Designing an antibody Fv against a DUF6455 domain-containing protein

The starting design was an antibody Fv, with heavy (HC) and light (LC) variable domains, set against a largely helical surface of a DUF6455 domain-containing protein from Rhodobacterales. All structures here were modeled, and every binding outcome is a prediction drawn from them, not a measurement.

Target sequence: MPGDRAQDACEEWDMPGTKTLKEHDALMTRMARLVGTDLEEAELRGDLSPEMRHDMLSRCVGCSAPQDCAHFLDTTNIAESTPDYCRNGMVLMALRDI

Starting design: VH: QVQLVQSGAEVKKPGESVKVSCKASGYTFTRYFMHWVRQAPGQGLEWMGWINPGVDFTQYNEKFKGRVTITADKSTSTAYMELSSLRSEDTAVYYCARDRQVLDYWGQGTTVTVSS VL: DIQMTQSPSSLSASVGDRVTITCKASQNILNALAWYQQKPGKAPKLLISSASTLQSGVPSRFSGSGSGTDFTLTISSLQPEDFATYFCQQIVLYPLTFGQGTKVEIK

Predicted structure:
């Protein structure tokens, strides 16, 4: 793990699956931003509960195309919608359009 | 054309287990989640969980966690749902359904009857 | 858990009638709602996603509307083949949950 910063104190970087969760959370957050959805703002407005965000992350961790997702995010600056393989597409677009 | 073909009806006694199969064809099995949903006689639909066969990752309805196991065999494009410690209230039709964000294709259903 | 409540539980209508079925969520589910049709002895069939988007091959007499907690499925001119039970489903929060169903009978 990096010693990238502190951990916070330390923590979850040493647990199995924690790296995967953080990697997928980053992909999910980048995908949201790419289609115009600000997940942090949605949480602050109460449109995205912590439980909903957790379940979105579960779908992303279970994604069958994470490399396609990363490639898309690395090569696209803005998009009108999520790719077909994104299981969070319906919810991300719903959050944007409110 | 997408098809999901399920195993045949089962009659079980309380306390036994049942394992239902769902063979997929007409699409790339590992690219879609597979859900299991059941329907008791004359009642609504109840979600049991899903698997992503591509990475063998699952999510379960907490109601069934501990009794349900969802698995997939990529080599035969077949998903399985096993429900253990059966009770009479587990009598239902069990469906597999493919997820592309919503459940767009469903198997024909498998009737499981649990009776003394 | 998010509870989905449909109204009415059943209805009877004549061919050509406009039929409206409602679905209420116990909390905000945005527009993340699907509608399914189920005929006796058959598996459910997807009709509508995202509250209002018709699935390919679904007749245009079906439409959906709503967002937040209140949703409606409308059949603008009921046909004999529309005799079925209809279910709504939220896809926002696990466990995924369905409405209890609305049975539509043709007079």
């Amino acid at each position: 793990m990096p010693g990238d910063r502190a951990q916070d104190a330390c923590e979850e970087w040493d647990m199995p699956g924690t790296k995967t969760l953080k990697e997928h959370d980053a992909l999910m957050t980048r995908m949201a931003r790419l289609v115009g959805t600000d997940l942090e703002e949605a949480e602050l407005r109460g449109d995205l509960s912590p439980e909903m965000r957790h379940d979105m992350l579960s779908r992303c961790v279970g994604c069958s195309a994470p490399q396609d997702c990363a490639h898309f995010l690395d090569t696209t600056n803005i998009a009108e919608s999520t790719p077909d393989y994104c299981r969070n597409g319906m919810v991300l677009m719903a959050l944007r359009d409110i | 054309q997408v098809q999901l073909v399920q195993s045949g009806a089962e009659v079980k006694k309380p306390g036994e287990s049942v394992k239902v199969s769902c063979k997929a064809s007409g699409y790339t099995f590992t690219r879609y989640f597979m859900h299991w949903v059941r329907q008791a006689p004359g009642q609504g639909l109840e979600w049991m969980g899903w698997i992503n066969p591509g990475v063998d990752f699952t999510q379960y309805n907490e109601k069934f966690k501990g009794r349900v196991t969802i698995t997939a065999d990529k080599s035969t494009s077949t998903a399985y749902m096993e429900l253990s410690s059966l009770r009479s209230e587990d009598t239902a039709v069990y469906y597999c359904a493919r997820d592309r964000q919503v459940l767009d294709y469903w198997g024909q259903g498998t009737t499981v009857t649990v009776s003394s | 858990d998010i509870q989905m409540t449909q109204s009415p539980s059943s209805l009877s209508a004549s061919v050509g009638d406009r039929v409206t079925i409602t679905c209420k969520a116990s909390q905000n589910i945005l527009n993340a709602l699907a509608w399914y049709q189920q005929k006796p002895g058959k598996a459910p069939k997807l009709l509508i996603s995202s509250a209002s988007t018709l699935q390919s091959g679904v007749p245009s007499r079906f439409s959906g509307s709503g967002s937040g907690t209140d949703f409606t499925l409308t059949i603008s001119s009921l046909q004999p083949e529309d005799f079925a039970t209809y279910f709504c489903q939220q896809i926002v929060l696990y466990p995924l949950t369905f409405g209890q169903g609305t049975k539509v009978e043709i007079k």

Numbering runs sequentially along each chain, and residues without HC or LC belong to the target. HC F33, HC N52 and HC F57 gathered around G62, while CDR-H3 reached D84, R87, G89 and M90. CDR-L3 lay along the helix bearing E51, M52, D55 and R59, and CDR-L1 met A94 and L95.

The first design, LC A32→L in CDR-L1, was predicted to bind far better than the start. Alanine had only grazed M90, whereas leucine packed against M90, V91 and A94. Burying this nonpolar helical patch probably outweighed the loss of HC hydrogen bonds to S64 and R87. The mutation was kept.

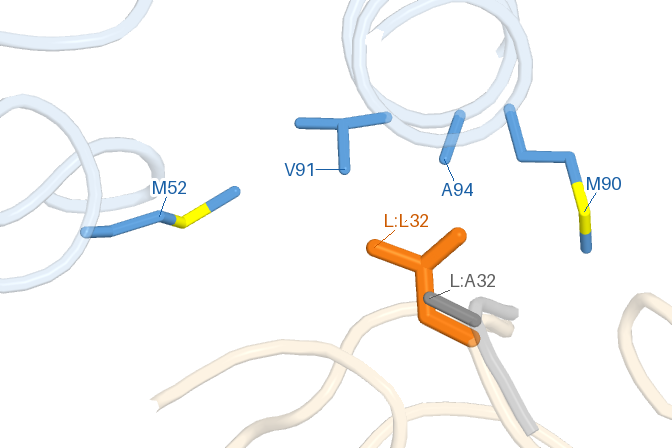
LC A32→L beside M52, M90, V91 and A94, with the old side chain gray, the new one orange and target residues blue. Each close-up shows one of several predicted models, with close polar atoms joined by dashes; the text counts only contacts that most of the models share.

The expected effect of HC Y32→M in CDR-H1 with HC R100→N in CDR-H3 was beneficial, and both were carried forward. HC 32 only brushed R87 before and after. HC 100 gave up its salt bridge to D84, but neighboring HC D99 gained a salt bridge and a backbone hydrogen bond with R87. Removing a positive charge near R87 may have helped, though neither mutation can be credited separately.

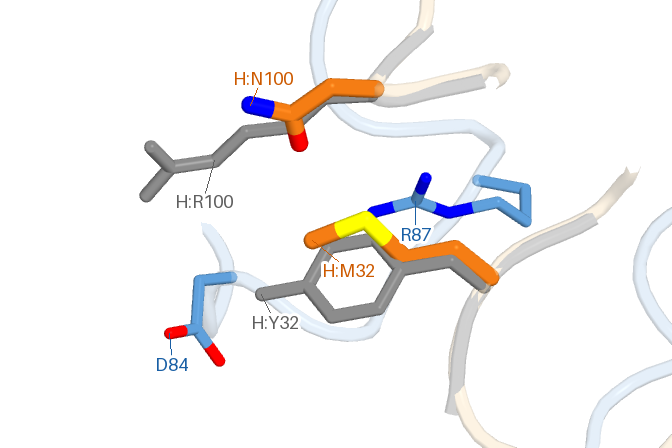
HC Y32→M and HC R100→N, with D84 and R87.

Pairing LC I91→Y with LC Y94→N in CDR-L3 brought a predicted loss of affinity, and the pair was dropped. The new tyrosine packed on M90, which isoleucine had hardly reached. The asparagine still held D55 but lacked the old tyrosine's hydrogen bond to R59, and HC W50 also lost contact with R59. Loosening around that arginine may have been the cost.

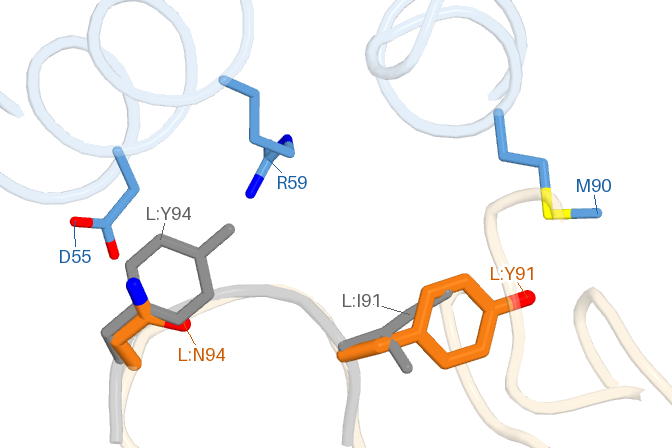
LC I91→Y and LC Y94→N, with D55, R59 and M90.

With LC L93→A, the Fv was predicted to bind less well than the best design so far. Leucine had lain against E51 and M52, while alanine reached neither and merely skimmed D55. The HC D99 salt bridge to R87 also disappeared. This CDR-L3 position seemed to need enough hydrocarbon to cover the helix, and leucine stayed.

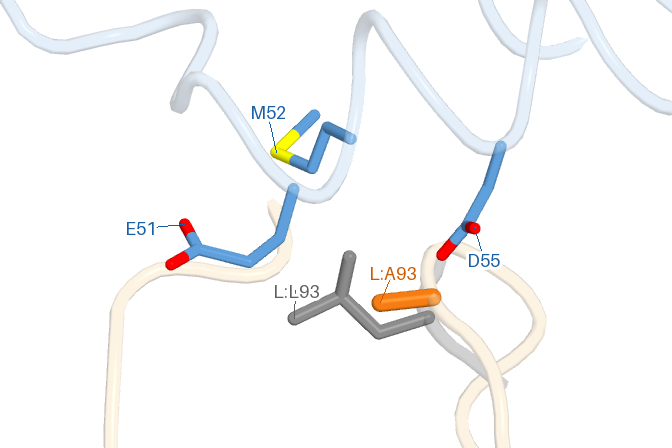
LC L93→A, with E51, M52 and D55.

For LC L30→W in CDR-L1, modeled binding held about steady. Leucine had contacted A94, L95 and I98. Tryptophan kept the first two and traded I98 for D47 and M52, while HC D99 lost its backbone hydrogen bond to R87. The larger ring apparently fitted without net benefit, and it was not adopted.

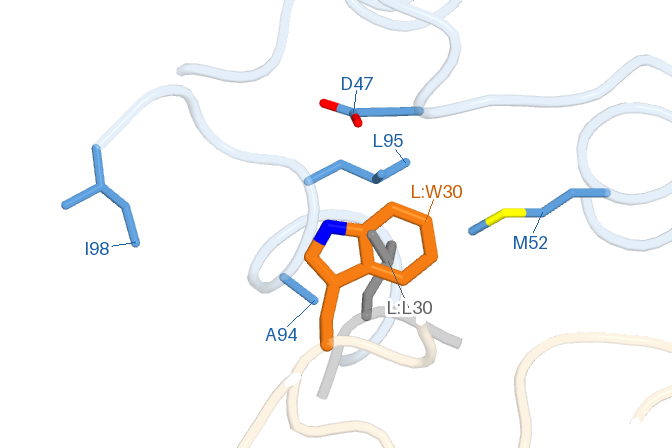
LC L30→W, with D47, M52, A94, L95 and I98.

Together, HC G54→A in CDR-H2 and LC S50→E in CDR-L2 weakened predicted binding, and neither was kept. Each turned a glancing contact into packing, alanine on S64 and glutamate on M90. However, the hydrogen bond from HC N52 to S64 and the HC D99 salt bridge were lost. The added methyl may have crowded the loop, or the carboxylate may have suited its nonpolar neighbor poorly.

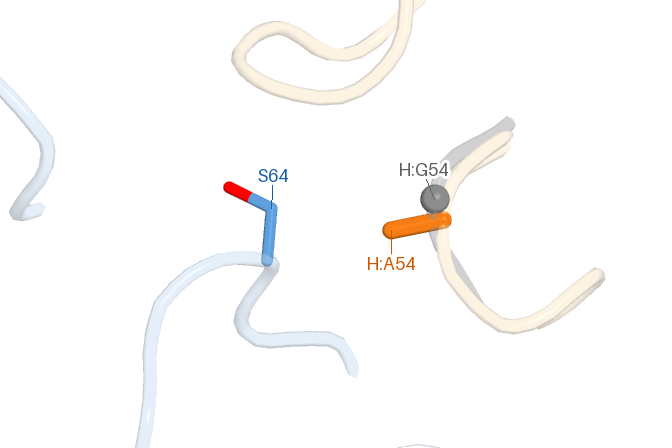
HC G54→A, with S64.

The prediction for LC V92→H in CDR-L3 placed it below the best design so far, so valine remained. Both side chains packed on M52, and the only contact lost was the distant HC N52 hydrogen bond to S64. The contacts offered little explanation, although a polar imidazole may be a poorer partner for methionine than a compact aliphatic group.

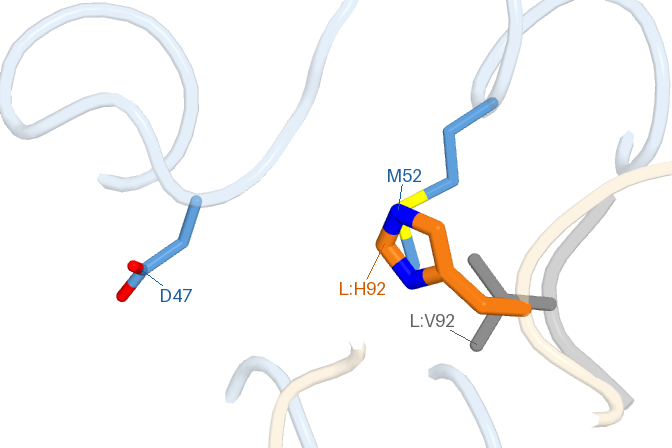
LC V92→H, with D47 and M52.

On its own, LC Y94→N had a detrimental effect on computed affinity and was discarded. Its backbone hydrogen bond and packing with D55 survived, but the bond to R59 again vanished, as did that from HC N52 to S64. Asparagine can form hydrogen bonds, yet probably lacked tyrosine's reach. This mutation could have accounted for the earlier pair's decline, leaving the effect of LC I91→Y unresolved.

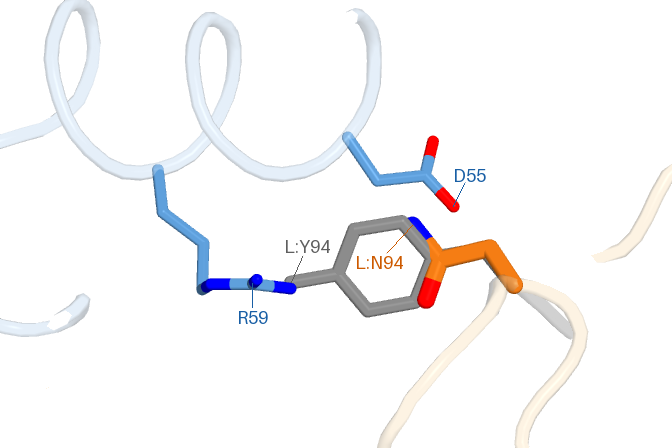
LC Y94→N, with D55 and R59.

LC L30→I looked neutral for predicted affinity and was not taken up. Isoleucine covered A94, L95 and I98 just as leucine had, suggesting that this patch was indifferent to where the side chain branched.

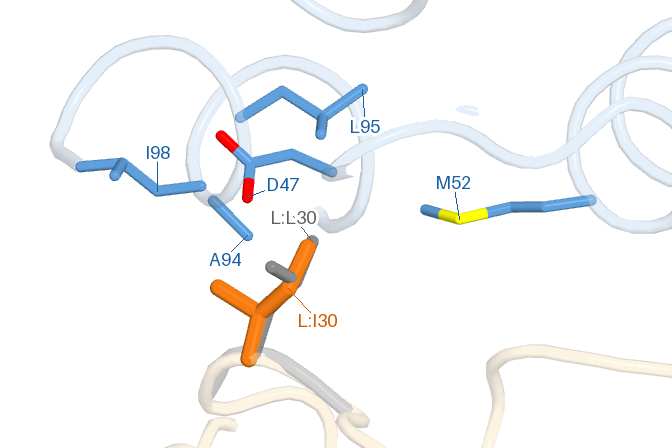
LC L30→I, with D47, M52, A94, L95 and I98.

With HC N52→S in CDR-H2, the Fv was expected to bind better, and it became the best design so far. Serine preserved the packing on G62 and the hydrogen bond to its backbone, while giving up the bond to S64. HC W50 and HC F57 both gained packing on S58, so the smaller residue may have let these rings settle against the helix. The S64 bond, also missing from several poorer designs, thus appeared dispensable.

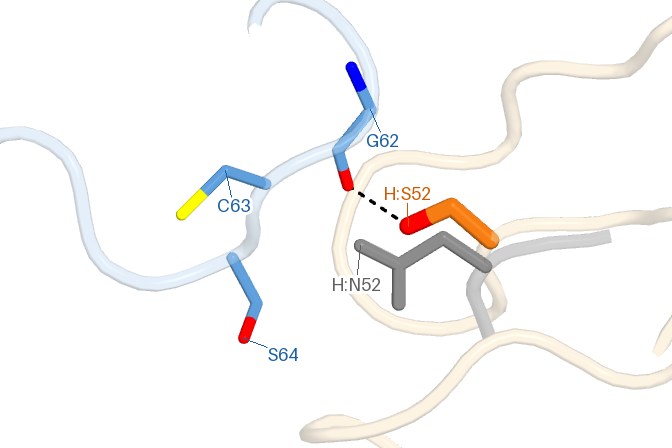
HC N52→S, with G62, C63 and S64.

For HC T30→N in CDR-H1, computed binding was essentially unchanged, and threonine was retained. Both residues bonded to S64 through their own backbone, which probably made the side chain unimportant.

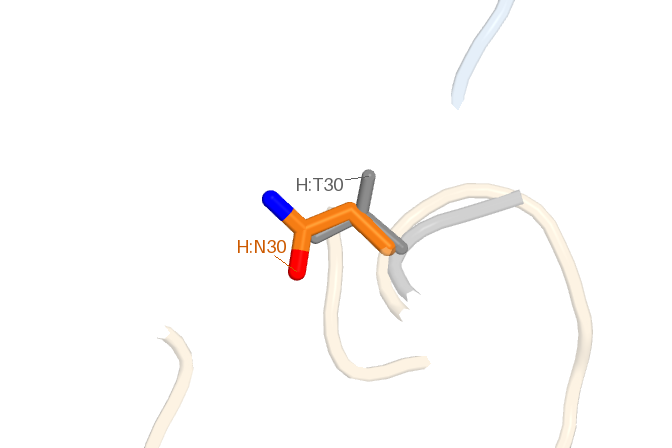
HC T30→N, with the old binder laid onto the new pose and no target residue close enough to draw.

Tried again, now alongside HC S52, LC L30→I left predicted binding as it was. The contacts with A94, L95 and I98 once more matched those of leucine, which stayed in place.

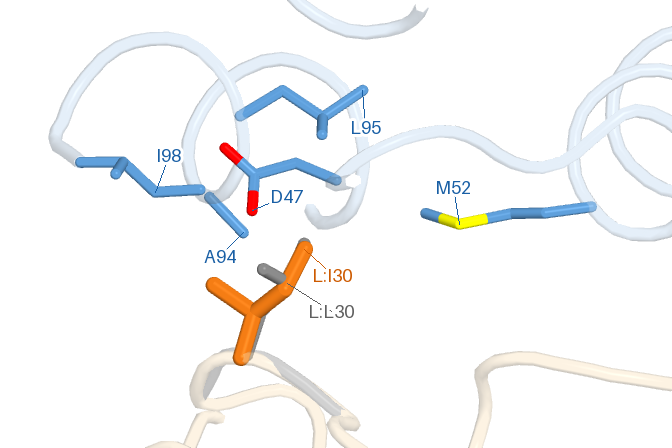
LC L30→I, with D47, M52, A94, L95 and I98.

The prediction put HC D99→E in CDR-H3 level with the best design so far. By this stage aspartate held R87 only through a backbone hydrogen bond. The longer glutamate kept that and added a salt bridge to R59, but HC Q101 lost its contacts with R87 and G89 while gaining a bond to the C86 backbone. Gains and losses may have canceled, and aspartate was kept.

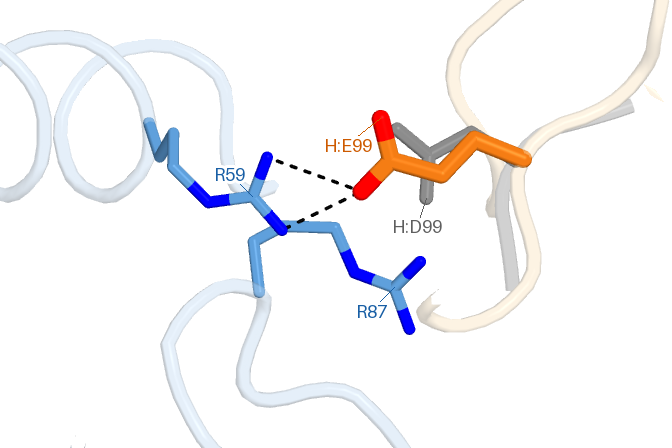
HC D99→E, with R59 and R87.

No real effect on affinity was expected from LC N31→F in CDR-L1, and it was set aside. Asparagine had scarcely touched A94, whereas phenylalanine packed on A94, D97 and I98. These contacts lay near the target's C-terminus, perhaps too exposed to reward an added ring.

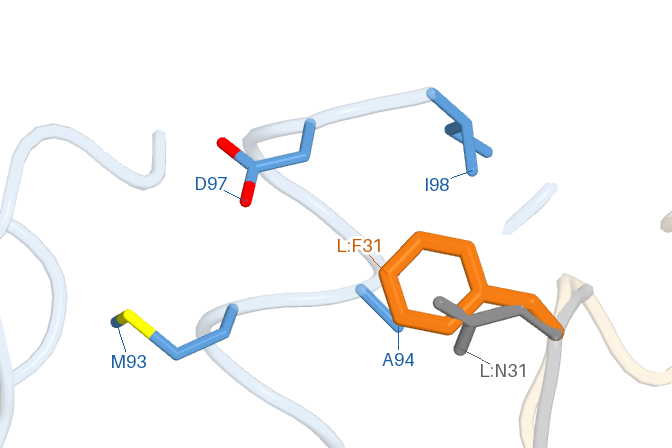
LC N31→F, with M93, A94, D97 and I98.

HC V102→S in CDR-H3 came out about even in predicted affinity and was not carried forward. Serine largely relinquished valine's packing on M90, and HC Q101 lost its hold on R87 and G89. LC I91 gained packing on M90, however, which may have compensated.

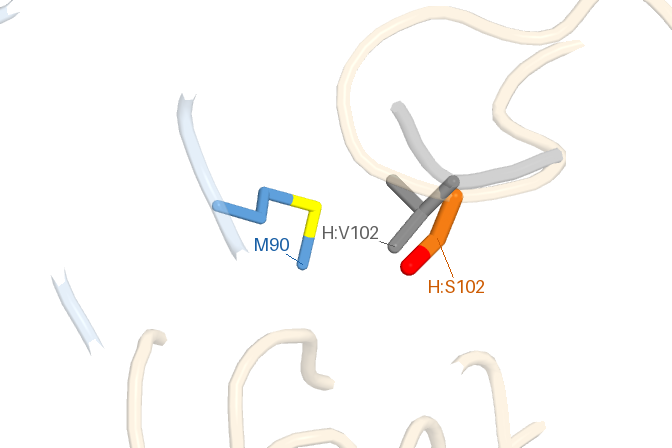
HC V102→S, with M90.

With HC R31→H in CDR-H1, the Fv likely bound about as well as the best design so far, so arginine remained. Arginine had only skirted S64 and D84, and histidine was similarly marginal near S64 and R87. Neither seemed to contribute much.

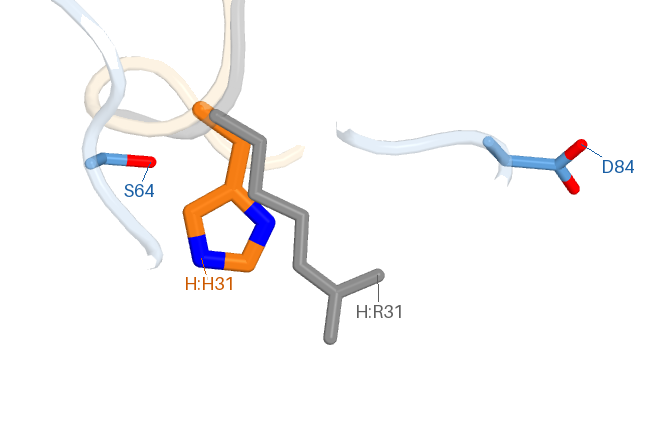
HC R31→H, with S64 and D84.

The best design overall combined LC A32→L, HC Y32→M, HC R100→N and HC N52→S. It was predicted to bind far better than the start, with a confidently modeled interface.

Final design: VH: QVQLVQSGAEVKKPGESVKVSCKASGYTFTRMFMHWVRQAPGQGLEWMGWISPGVDFTQYNEKFKGRVTITADKSTSTAYMELSSLRSEDTAVYYCARDNQVLDYWGQGTTVTVSS VL: DIQMTQSPSSLSASVGDRVTITCKASQNILNLLAWYQQKPGKAPKLLISSASTLQSGVPSRFSGSGSGTDFTLTISSLQPEDFATYFCQQIVLYPLTFGQGTKVEIK

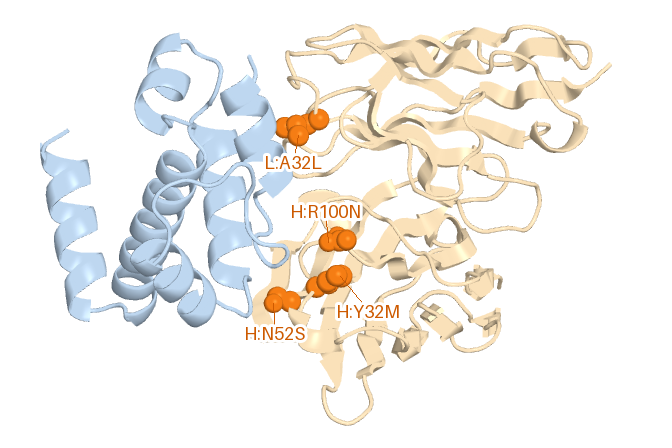
The whole final complex, with the target pale blue, the binder pale orange and side chains that differ from the start as orange spheres.

The predictions favored nonpolar cover on this target's helices. Leucine at LC 32, against M90, V91 and A94, gave the largest predicted gain. LC V92 and LC L93 suited M52, and LC 94 favored a tyrosine able to span D55 and R59. On the heavy chain, a small hydrogen-bonding serine at HC 52 suited the G62 backbone, flanked by the aromatic HC F33, HC W50 and HC F57. HC D99 and HC Q101 held R87, G89 and M90 through backbone hydrogen bonds and packing, and HC M32 with HC N100 was favored as a pair.

The predictions argued against shortening LC 93 or LC 94, placing histidine at LC 92, or combining HC A54 with LC E50. LC 30 accepted leucine, isoleucine or tryptophan alike, and the mutations tried at LC 31, HC 30, HC 31, HC 99 and HC 102 made little difference. Extra bulk at the rim and an added salt bridge brought no predicted benefit, so the models chiefly favored a close fit on the nonpolar patches, with the hydrogen bonds to D55, R59 and G62 preserved.